Shaping a helical minibinder against an Arthrobacter META domain

The target is a META domain-containing protein from Arthrobacter, possibly just one domain of it.

Target sequence: MRTRFTFLALALLLGAAACAADPGGSGSPASPDDSGSGGPSPSSSAAGSAAGTWGNPENTREPSLELHEDGRLTGTDGCNRLMGQWALEEGKVIFKEVAMTMMACPDVDQWLASAVSAVPAADTLLVYDGAGNEIGTLTR

Starting design: QNYTKEEVKKMSDEYYEKYVKKNPKYEKNFEKIYYFFEKAVKEEDEKLLQELAEFFLESIKQHQ

Backbone model:
């Protein structure tokens, strides 16, 4: 049955360059492209640990996200409730179909409302907008 | 309090009439919210349905 995946990877060959760049031991020098060598790599661990709670949801005046293991996202930007989806793509969290309530809170910096992607780095989630600017961080 | 899908649909309609219909810039946000409502109904996702109910109730309550 390998040919099915190989031929879908033909469409994915565009993405199969990704297959060749996967953990394999080339391309990404950061770790475990020597990964056949090192056991669990930090990149893999970071990717595997993106799910969970970022920020403190008990304080609804501060931003927080819950990245559910089923791909759902819930949270707040400190003013509006957020709900949407997320996926892990090449070590990055990609936010998808994020909707929010539409309240005005003049005393709240709602920077999380602009989030398009994020990168987990240890206990910190670095959050980016659609222009690639780092717009804030959440800690766990 | 658990809300039925029919009750959440009514909340969704009220949200649309109150906030979206008069403000076309909110149409795209509403499409995303409604997508989650349809998903919750289709997949029988009770937790998502209740999250949507709370979402709509909070939005309606905060108008004034």
């Amino acid at each position: 049955m390998r040919t099915r995946f190989t031929f879908l990877a033909l469409a994915l060959l565009l993405g199969a360059a990704a297959c060749a760049a996967d953990p394999g031991g080339s391309g990404s020098p950061a770790s475990p492209d020597d990964s056949g060598s090192g056991g669990p790599s930090p990149s893999s661990s970071a990717a595997g640990s993106a799910a969970g709670t970022w920020g403190n949801p008990e304080n609804t005046r501060e931003p927080s996200l819950e990245l559910h293991e089923d791909g759902r996202l819930t949270g707040t930007d400190g003013c509006n409730r957020l709900m949407g989806q997320w996926a892990l793509e090449e070590g990055k969290v990609i936010f998808k179909e994020v909707a929010m309530t539409m309240m005005a809170c003049p005393d709240v910096d709602q920077w999380l409302a602009s989030a398009v992607s994020a990168v987990p780095a240890a206990d910190t989630l670095l959050v980016y907008d659609g222009a690639g600017n780092e717009i804030g961080t959440l800690t766990r | 309090q658990n809300y039925t899908k029919e009750e959440v649909k009514k909340m969704s309609d009220e949200y649309y009439e109150k906030y979206v219909k008069k403000n076309p810039k909110y149409e795209k946000n509403f499409e995303k919210i409604y997508y989650f409502f349809e998903k919750a109904v289709k997949e029988e996702d009770e937790k998502l349905l209740q999250e949507l109910a709370e979402f709509f109730l909070e939005s309606i309550k905060q108008h004034q």

The starting design is a 64-residue minibinder with three helices. It has no reliably predicted position on the target, so none of its contacts can be assigned. All structures and binding effects described here come from modelling, not from experiment. Each variant is compared with the parent, meaning the best design so far. Replacements are always in the binder.

(1) The first variant has aspartate in place of Lys47, a helix 3 residue with no assignable partner. Computed binding stays about level. The charge reversal leaves the binder without a settled pose, and the parent is kept.

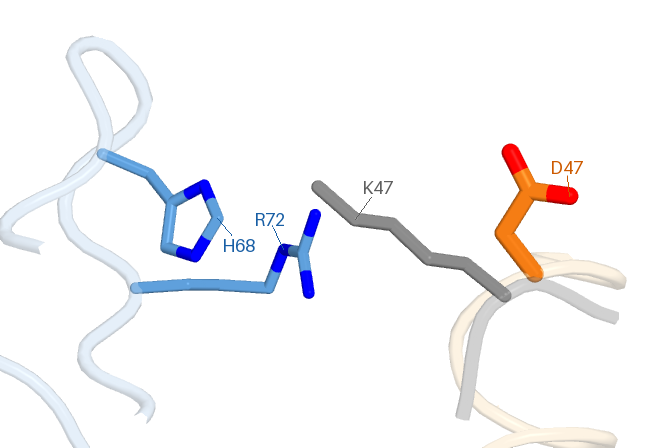
Aspartate in place of Lys47 near the target's His68 and Arg72, with the old side chain gray, the new one orange and target residues blue. Here and below, any dashes link polar atoms that lie close in one sampled model; a bond that most other predictions lack is treated as absent in the text.

(2) Arginine goes in place of Lys39 in helix 2, where contacts are likewise unknown. Computed binding hardly moves. The positive charge is preserved, the pose remains uncertain, and the replacement is set aside.

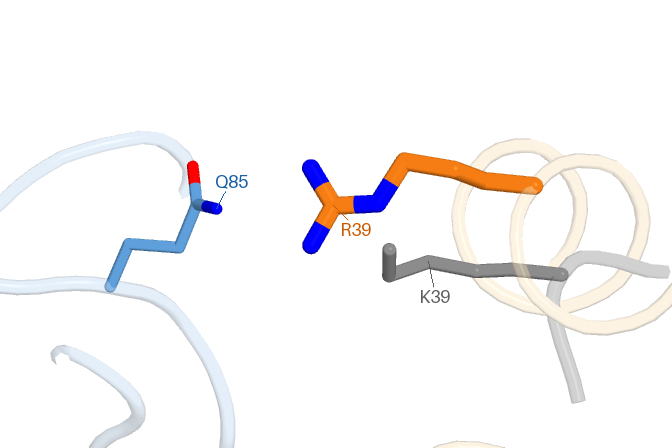
Arginine in place of Lys39, with the target's Gln85.

(3) This variant combines valine in place of Lys32 (helix 2) with tyrosine in place of Phe55 (helix 3), neither of which has known partners. Computed binding is essentially unchanged, so the parent stays. Contacts do appear: Val32 lies against the target's Glu97 and Ala99, while Tyr55 meets its Arg81, Met83, Met100 and Thr101 and hydrogen-bonds to the Met100 backbone. A describable interface need not bring a predicted gain.

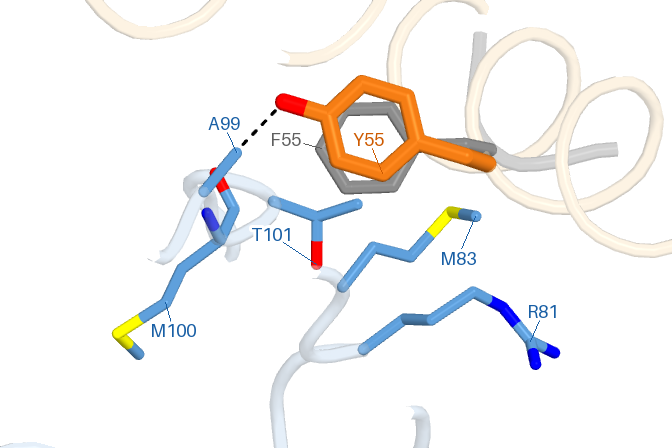
Tyrosine in place of Phe55, with the target's Arg81, Met83, Ala99, Met100 and Thr101.

(4) Next comes alanine in place of Glu54, another helix 3 residue without defined contacts. There is no real change in computed binding. Removing the acid does not settle the pose, and the glutamate is retained.

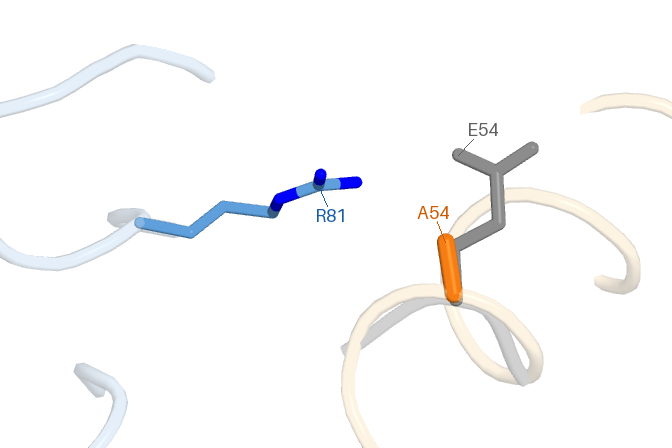
Alanine in place of Glu54, with the target's Arg81.

(5) Methionine is tried in place of Phe36, in helix 2 of the still unplaced parent. Computed binding holds steady. The flexible side chain rests on the target's Met83, but this hydrophobic contact apparently adds too little, and it is not adopted.

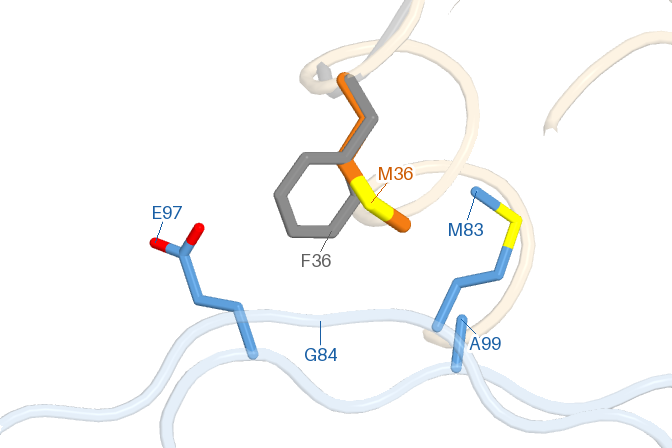
Methionine in place of Phe36, with the target's Met83, Gly84, Glu97 and Ala99 and the old binder overlaid on the new pose.

(6) Leucine in place of Phe36 comes together with aspartate in place of Glu51 in helix 3; neither old residue has an assigned contact. Computed binding goes up sharply, and this variant becomes the parent. Leu36 sits against the target's Met83 and Gln85, while Asp51 forms a salt bridge with its Arg72 and touches Thr74. A compact hydrophobic group and a short acid plausibly help both helices seat on these strands, though the credit cannot be divided between them.

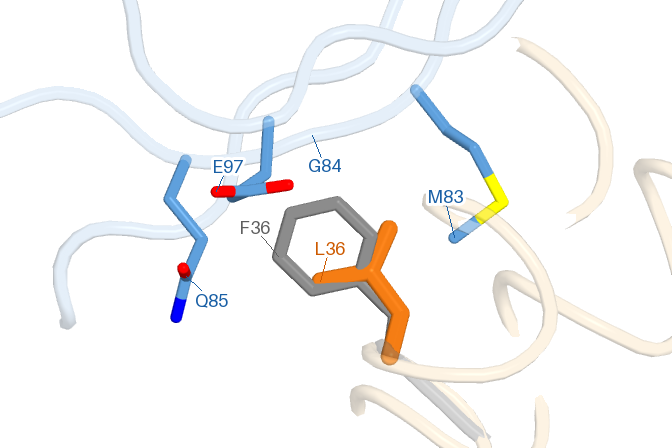
Leucine in place of Phe36, with the target's Met83, Gly84, Gln85 and Glu97 and the old binder overlaid on the new pose.

(7) Aspartate in place of Lys47 returns, now in a parent where the lysine lies against the target's Arg72, positive beside positive. Computed binding goes up, and the replacement is carried forward. The pose shifts, with Asp47 still touching Arg72 but also near the target's acidic Asp70. Relief of repulsion with the arginine probably outweighs that new mismatch. A replacement that was neutral in variant 1 can matter once the binder has a defined position.

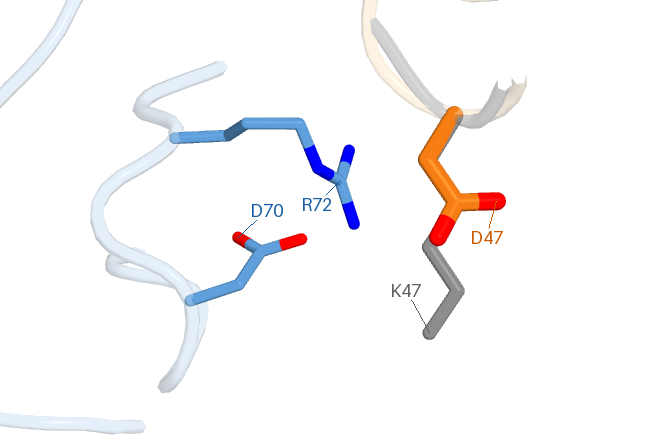
Aspartate in place of Lys47, with the target's Asp70 and Arg72 and the old binder overlaid on the new pose.

(8) Alanine stands in place of Ser12, a helix 1 residue with no lasting target contact. Computed binding goes down steeply, and serine stays. The alanine makes no steady contact either, so the interface offers no explanation; an effect on the binder's own fold is one possibility.

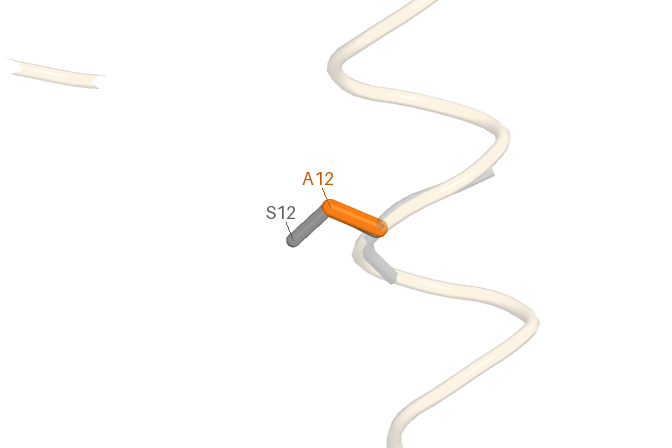
Alanine in place of Ser12, with no target residue close enough to show.

(9) Glutamate in place of Asp47 lengthens the acid that touches the target's Arg72 and lies near Asp70. Computed binding goes down, so the parent is unchanged. Glu47 keeps both neighbours and even gains a salt bridge to Arg72. The longer side chain may cost more to hold in place, or may compete with the binder's Asp51 for the arginine.

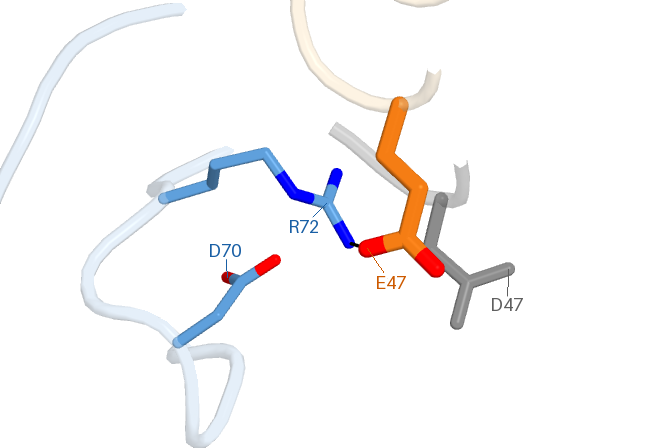
Glutamate in place of Asp47, with the target's Asp70 and Arg72.

(10) In the loop before helix 2, aspartate goes in place of Asn23, which has no steady target partner. Up goes computed binding, making this the new parent. Asp23 also stays clear of the target, but the pose shifts. The binder's Gln62 gains packing against the target's Thr101 and gives up a hydrogen bond to the Cys79 backbone, while the binder's Phe55 and Ser59 leave the target's Arg81 and Thr101, respectively. The benefit seems indirect, and these exchanges do not clearly account for it.

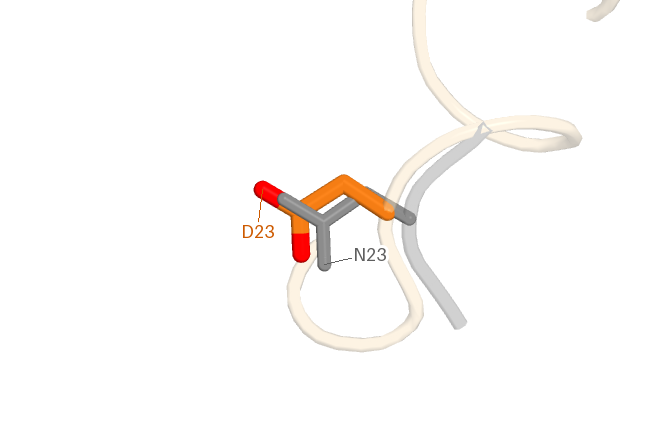
Aspartate in place of Asn23, with the old binder overlaid on the new pose and no target residue in range.

(11) Valine is put in place of Leu52, which rests on the target's Met83 from helix 3. Computed binding goes down, and leucine is kept. Val52 still reaches Met83, and the binder's Leu36 regains a contact there. Valine is shorter and less suited to a helix, so it probably fills this space less well.

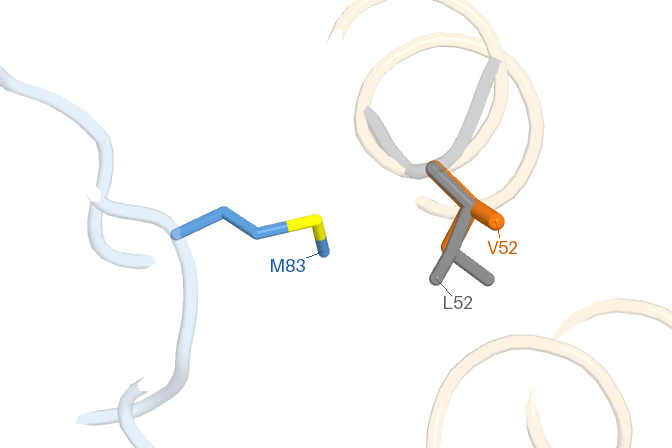
Valine in place of Leu52, with the target's Met83.

(12) Phenylalanine in place of Leu52 brings a larger group to the same Met83 contact. Computed binding goes down a long way, and the variant is discarded. No dependable pose remains, perhaps because the ring cannot be accommodated. Together with the valine result, this suggests a space closely matched to leucine.

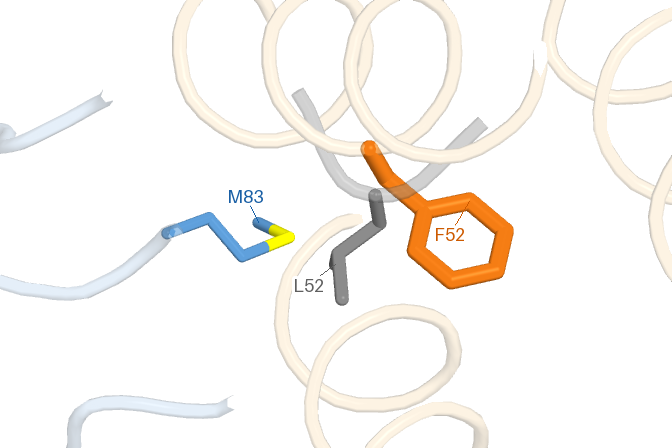
Phenylalanine in place of Leu52, with the target's Met83.

(13) Lysine in place of Glu27 reverses a helix 2 charge that makes no regular target contact. The variant is dropped, because computed binding goes down. The pose moves, yet Lys27 finds no steady partner, leaving the loss unexplained by its contacts.

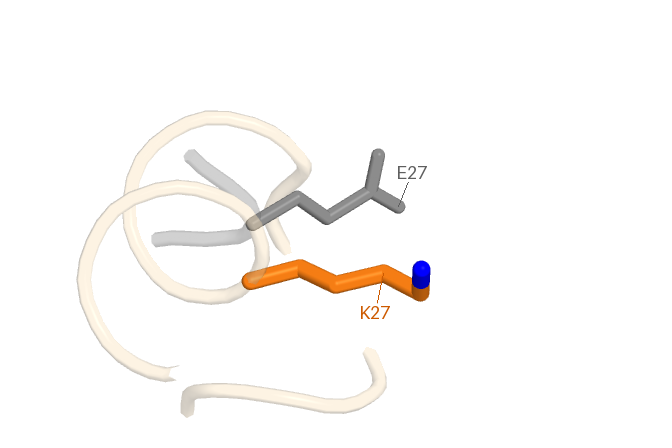
Lysine in place of Glu27, with the old binder overlaid on the new pose and no target residue nearby.

(14) Asparagine goes in place of Asp45, a loop residue close to the like charge of the target's Asp70. Computed binding stays much the same, and the parent stands. Asn45 removes that pairing and only grazes the target's Arg72, which suggests the repulsion costs little.

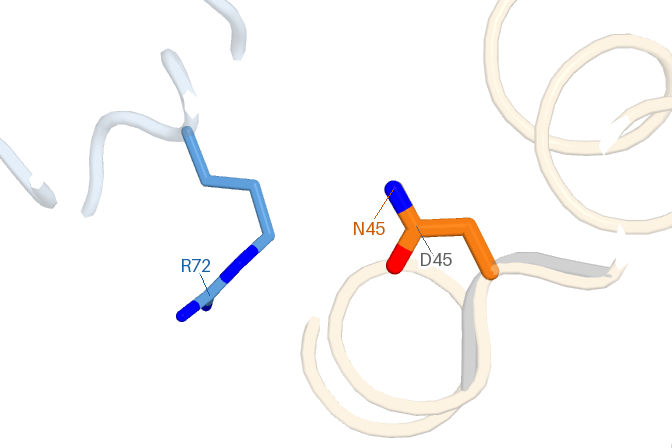
Asparagine in place of Asp45, with the target's Arg72.

(15) Here arginine is in place of Lys32, which lies along the target's Glu97 and Ala99 and hydrogen-bonds to the Val98 backbone. Computed binding goes down, so lysine remains. In a shifted pose, Arg32 keeps the hydrogen bond and Glu97 but loses Ala99. Its broader tip may fit this loop less closely despite carrying the same charge.

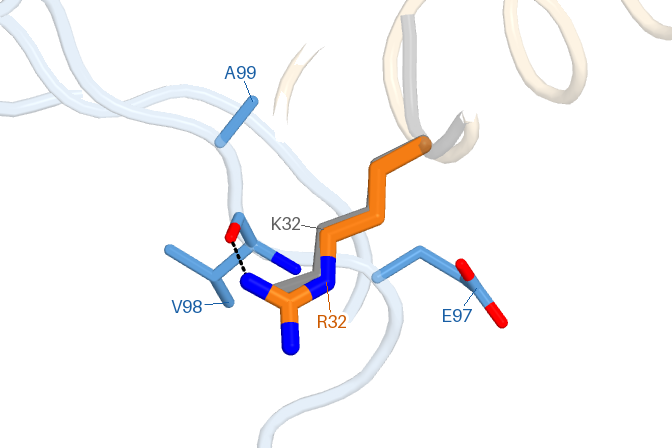
Arginine in place of Lys32, with the target's Glu97, Val98 and Ala99 and the old binder overlaid on the new pose.

(16) Leucine in place of Glu44 is paired with valine in place of Leu48. Glu44, in a loop, has no steady contact, and Leu48, in helix 3, just brushes the target's Arg72 and Met83. Computed binding goes down heavily, and neither is kept. The binder no longer has a reliable pose. Losing the acid or putting a beta-branched residue in the helix could each be responsible.

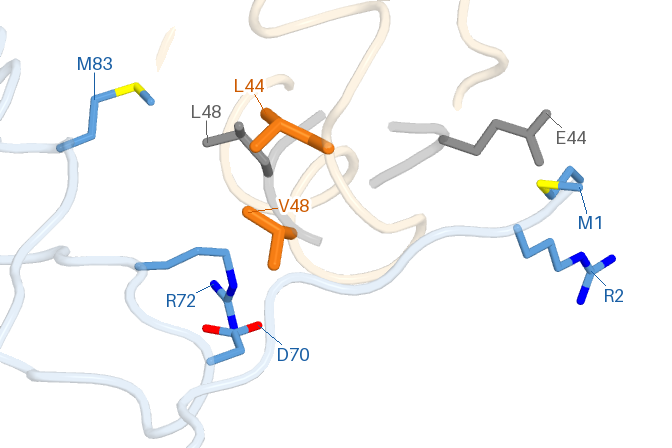
Valine in place of Leu48 and leucine in place of Glu44, overlaid on the parent's pose with the target's Met1, Arg2, Asp70, Arg72 and Met83.

(17) Alanine in place of Ser12, away from the interface, now accompanies alanine in place of Ile33, which presses on the target's Ala99 from helix 2. Computed binding goes down markedly, and the parent is retained. Ala12 again has no steady partner, and Ala33 scarcely reaches Ala99. The binder's Lys32 loses its backbone hydrogen bond and Asp51 its contact with the target's Thr74, although Glu58 gains a salt bridge to the target's Arg81. Since Ala12 alone caused a large drop in an earlier parent, the cost of trimming Ile33 is uncertain.

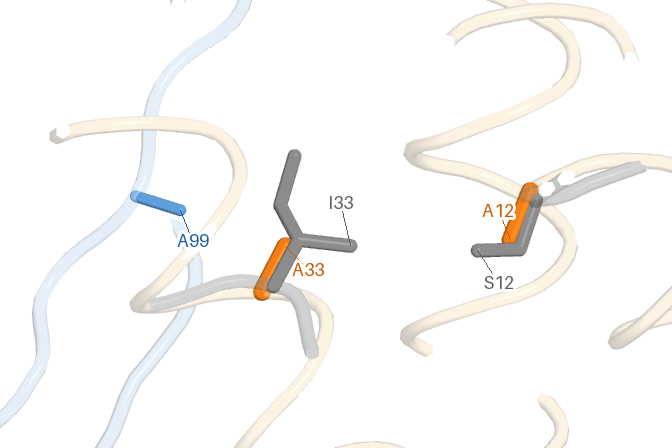
Alanine in place of both Ile33 and Ser12, with the target's Ala99 and the old binder overlaid on the new pose.

(18) Glutamine is tested in place of Asp51, which forms a salt bridge with the target's Arg72 and touches Thr74. By a wide margin, computed binding goes down, and aspartate stays. The pose becomes uncertain. Glutamine is both neutral and longer, so the short charged link to Arg72 is probably an anchor.

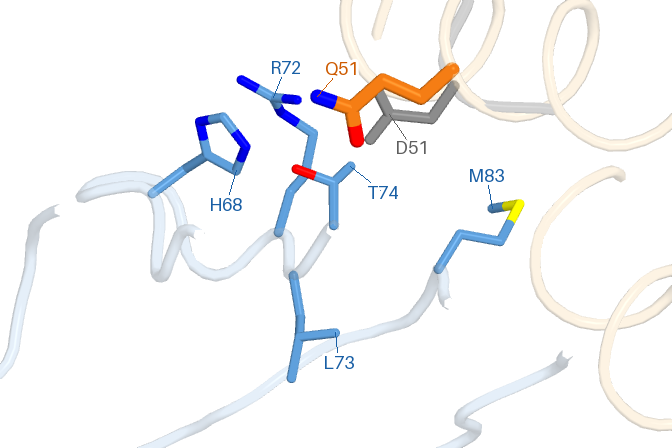
Glutamine in place of Asp51, overlaid on the parent's pose with the target's His68, Arg72, Leu73, Thr74 and Met83.

(19) Arginine in place of Glu44, which has no steady partner, comes with methionine in place of Leu48, which lightly touches the target's Arg72 and Met83. Computed binding goes down greatly, and the pair is not adopted. Met48 settles on Met83, while Arg44 makes no lasting contact. As the pose shifts, the binder's Asp47 leaves Arg72, and both it and Asp45 move away from Asp70. The binder's Lys5 now meets the target's Leu14, and its Val8 the target's Ala9 and Leu10. This rearrangement may explain the loss, but neither replacement can be singled out.

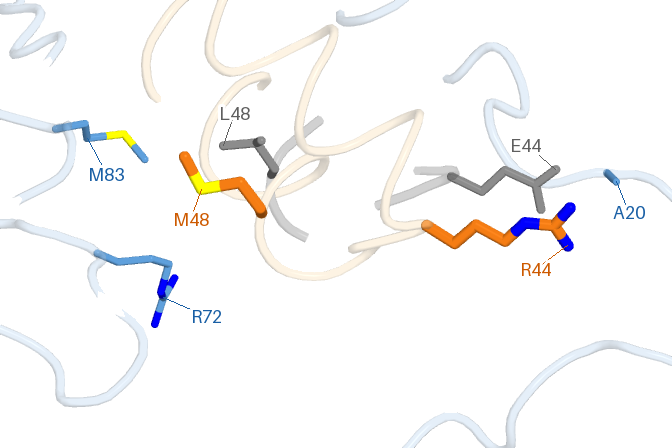
Methionine in place of Leu48 and arginine in place of Glu44, with the target's Ala20, Arg72 and Met83 and the old binder overlaid on the new pose.

The best design overall is variant 10, carrying Asp23, Leu36, Asp47 and Asp51. Its computed binding is far above that of the starting design, and its interface is predicted with confidence.

Final design: QNYTKEEVKKMSDEYYEKYVKKDPKYEKNFEKIYYLFEKAVKEEDEDLLQDLAEFFLESIKQHQ

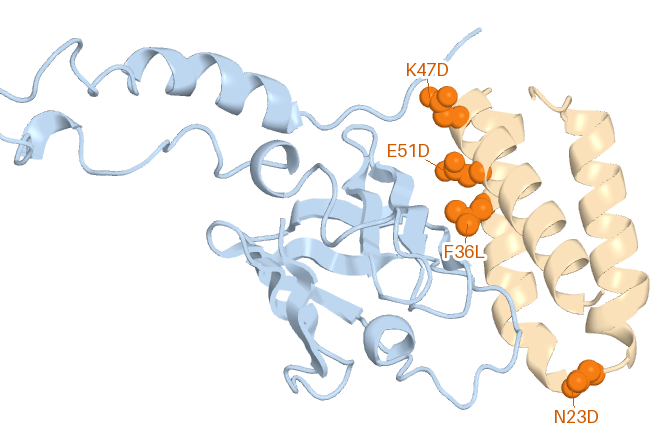
The final complex, with the target pale blue, the binder pale orange and the side chains that differ from the start as orange spheres.

The predictions favor two helices laid across the target's strands and its loop from Glu97 to Met103. Near the target's Arg72 they favor short acids: aspartate at binder position 51 for the salt bridge, and at 47 over either lysine or glutamate. The target's Met83 takes hydrophobic side chains, with leucine preferred at 52 and the binder's Phe55 spanning from there to Ala99, Met100 and Thr101.

Along helix 2, lysine is favored over arginine at 32, where it bonds to the target's Val98 backbone. The binder's Leu36 covers the target's Gln85 and Glu97, Ile33 meets Ala99, Asn29 bonds to the Met100 backbone, and Tyr26 rests on Met102. On helix 3, Glu54 pairs with the target's Arg81 and Gln62 bonds to Thr101. These supporting contacts are modelled, but their separate contributions are not established.

The predictions argue against a neutral amide at 51, valine or phenylalanine at 52, and both paired replacements tried at 44 and 48. Away from the interface they favor serine at 12, aspartate at 23 and glutamate at 27, for reasons the contacts do not reveal.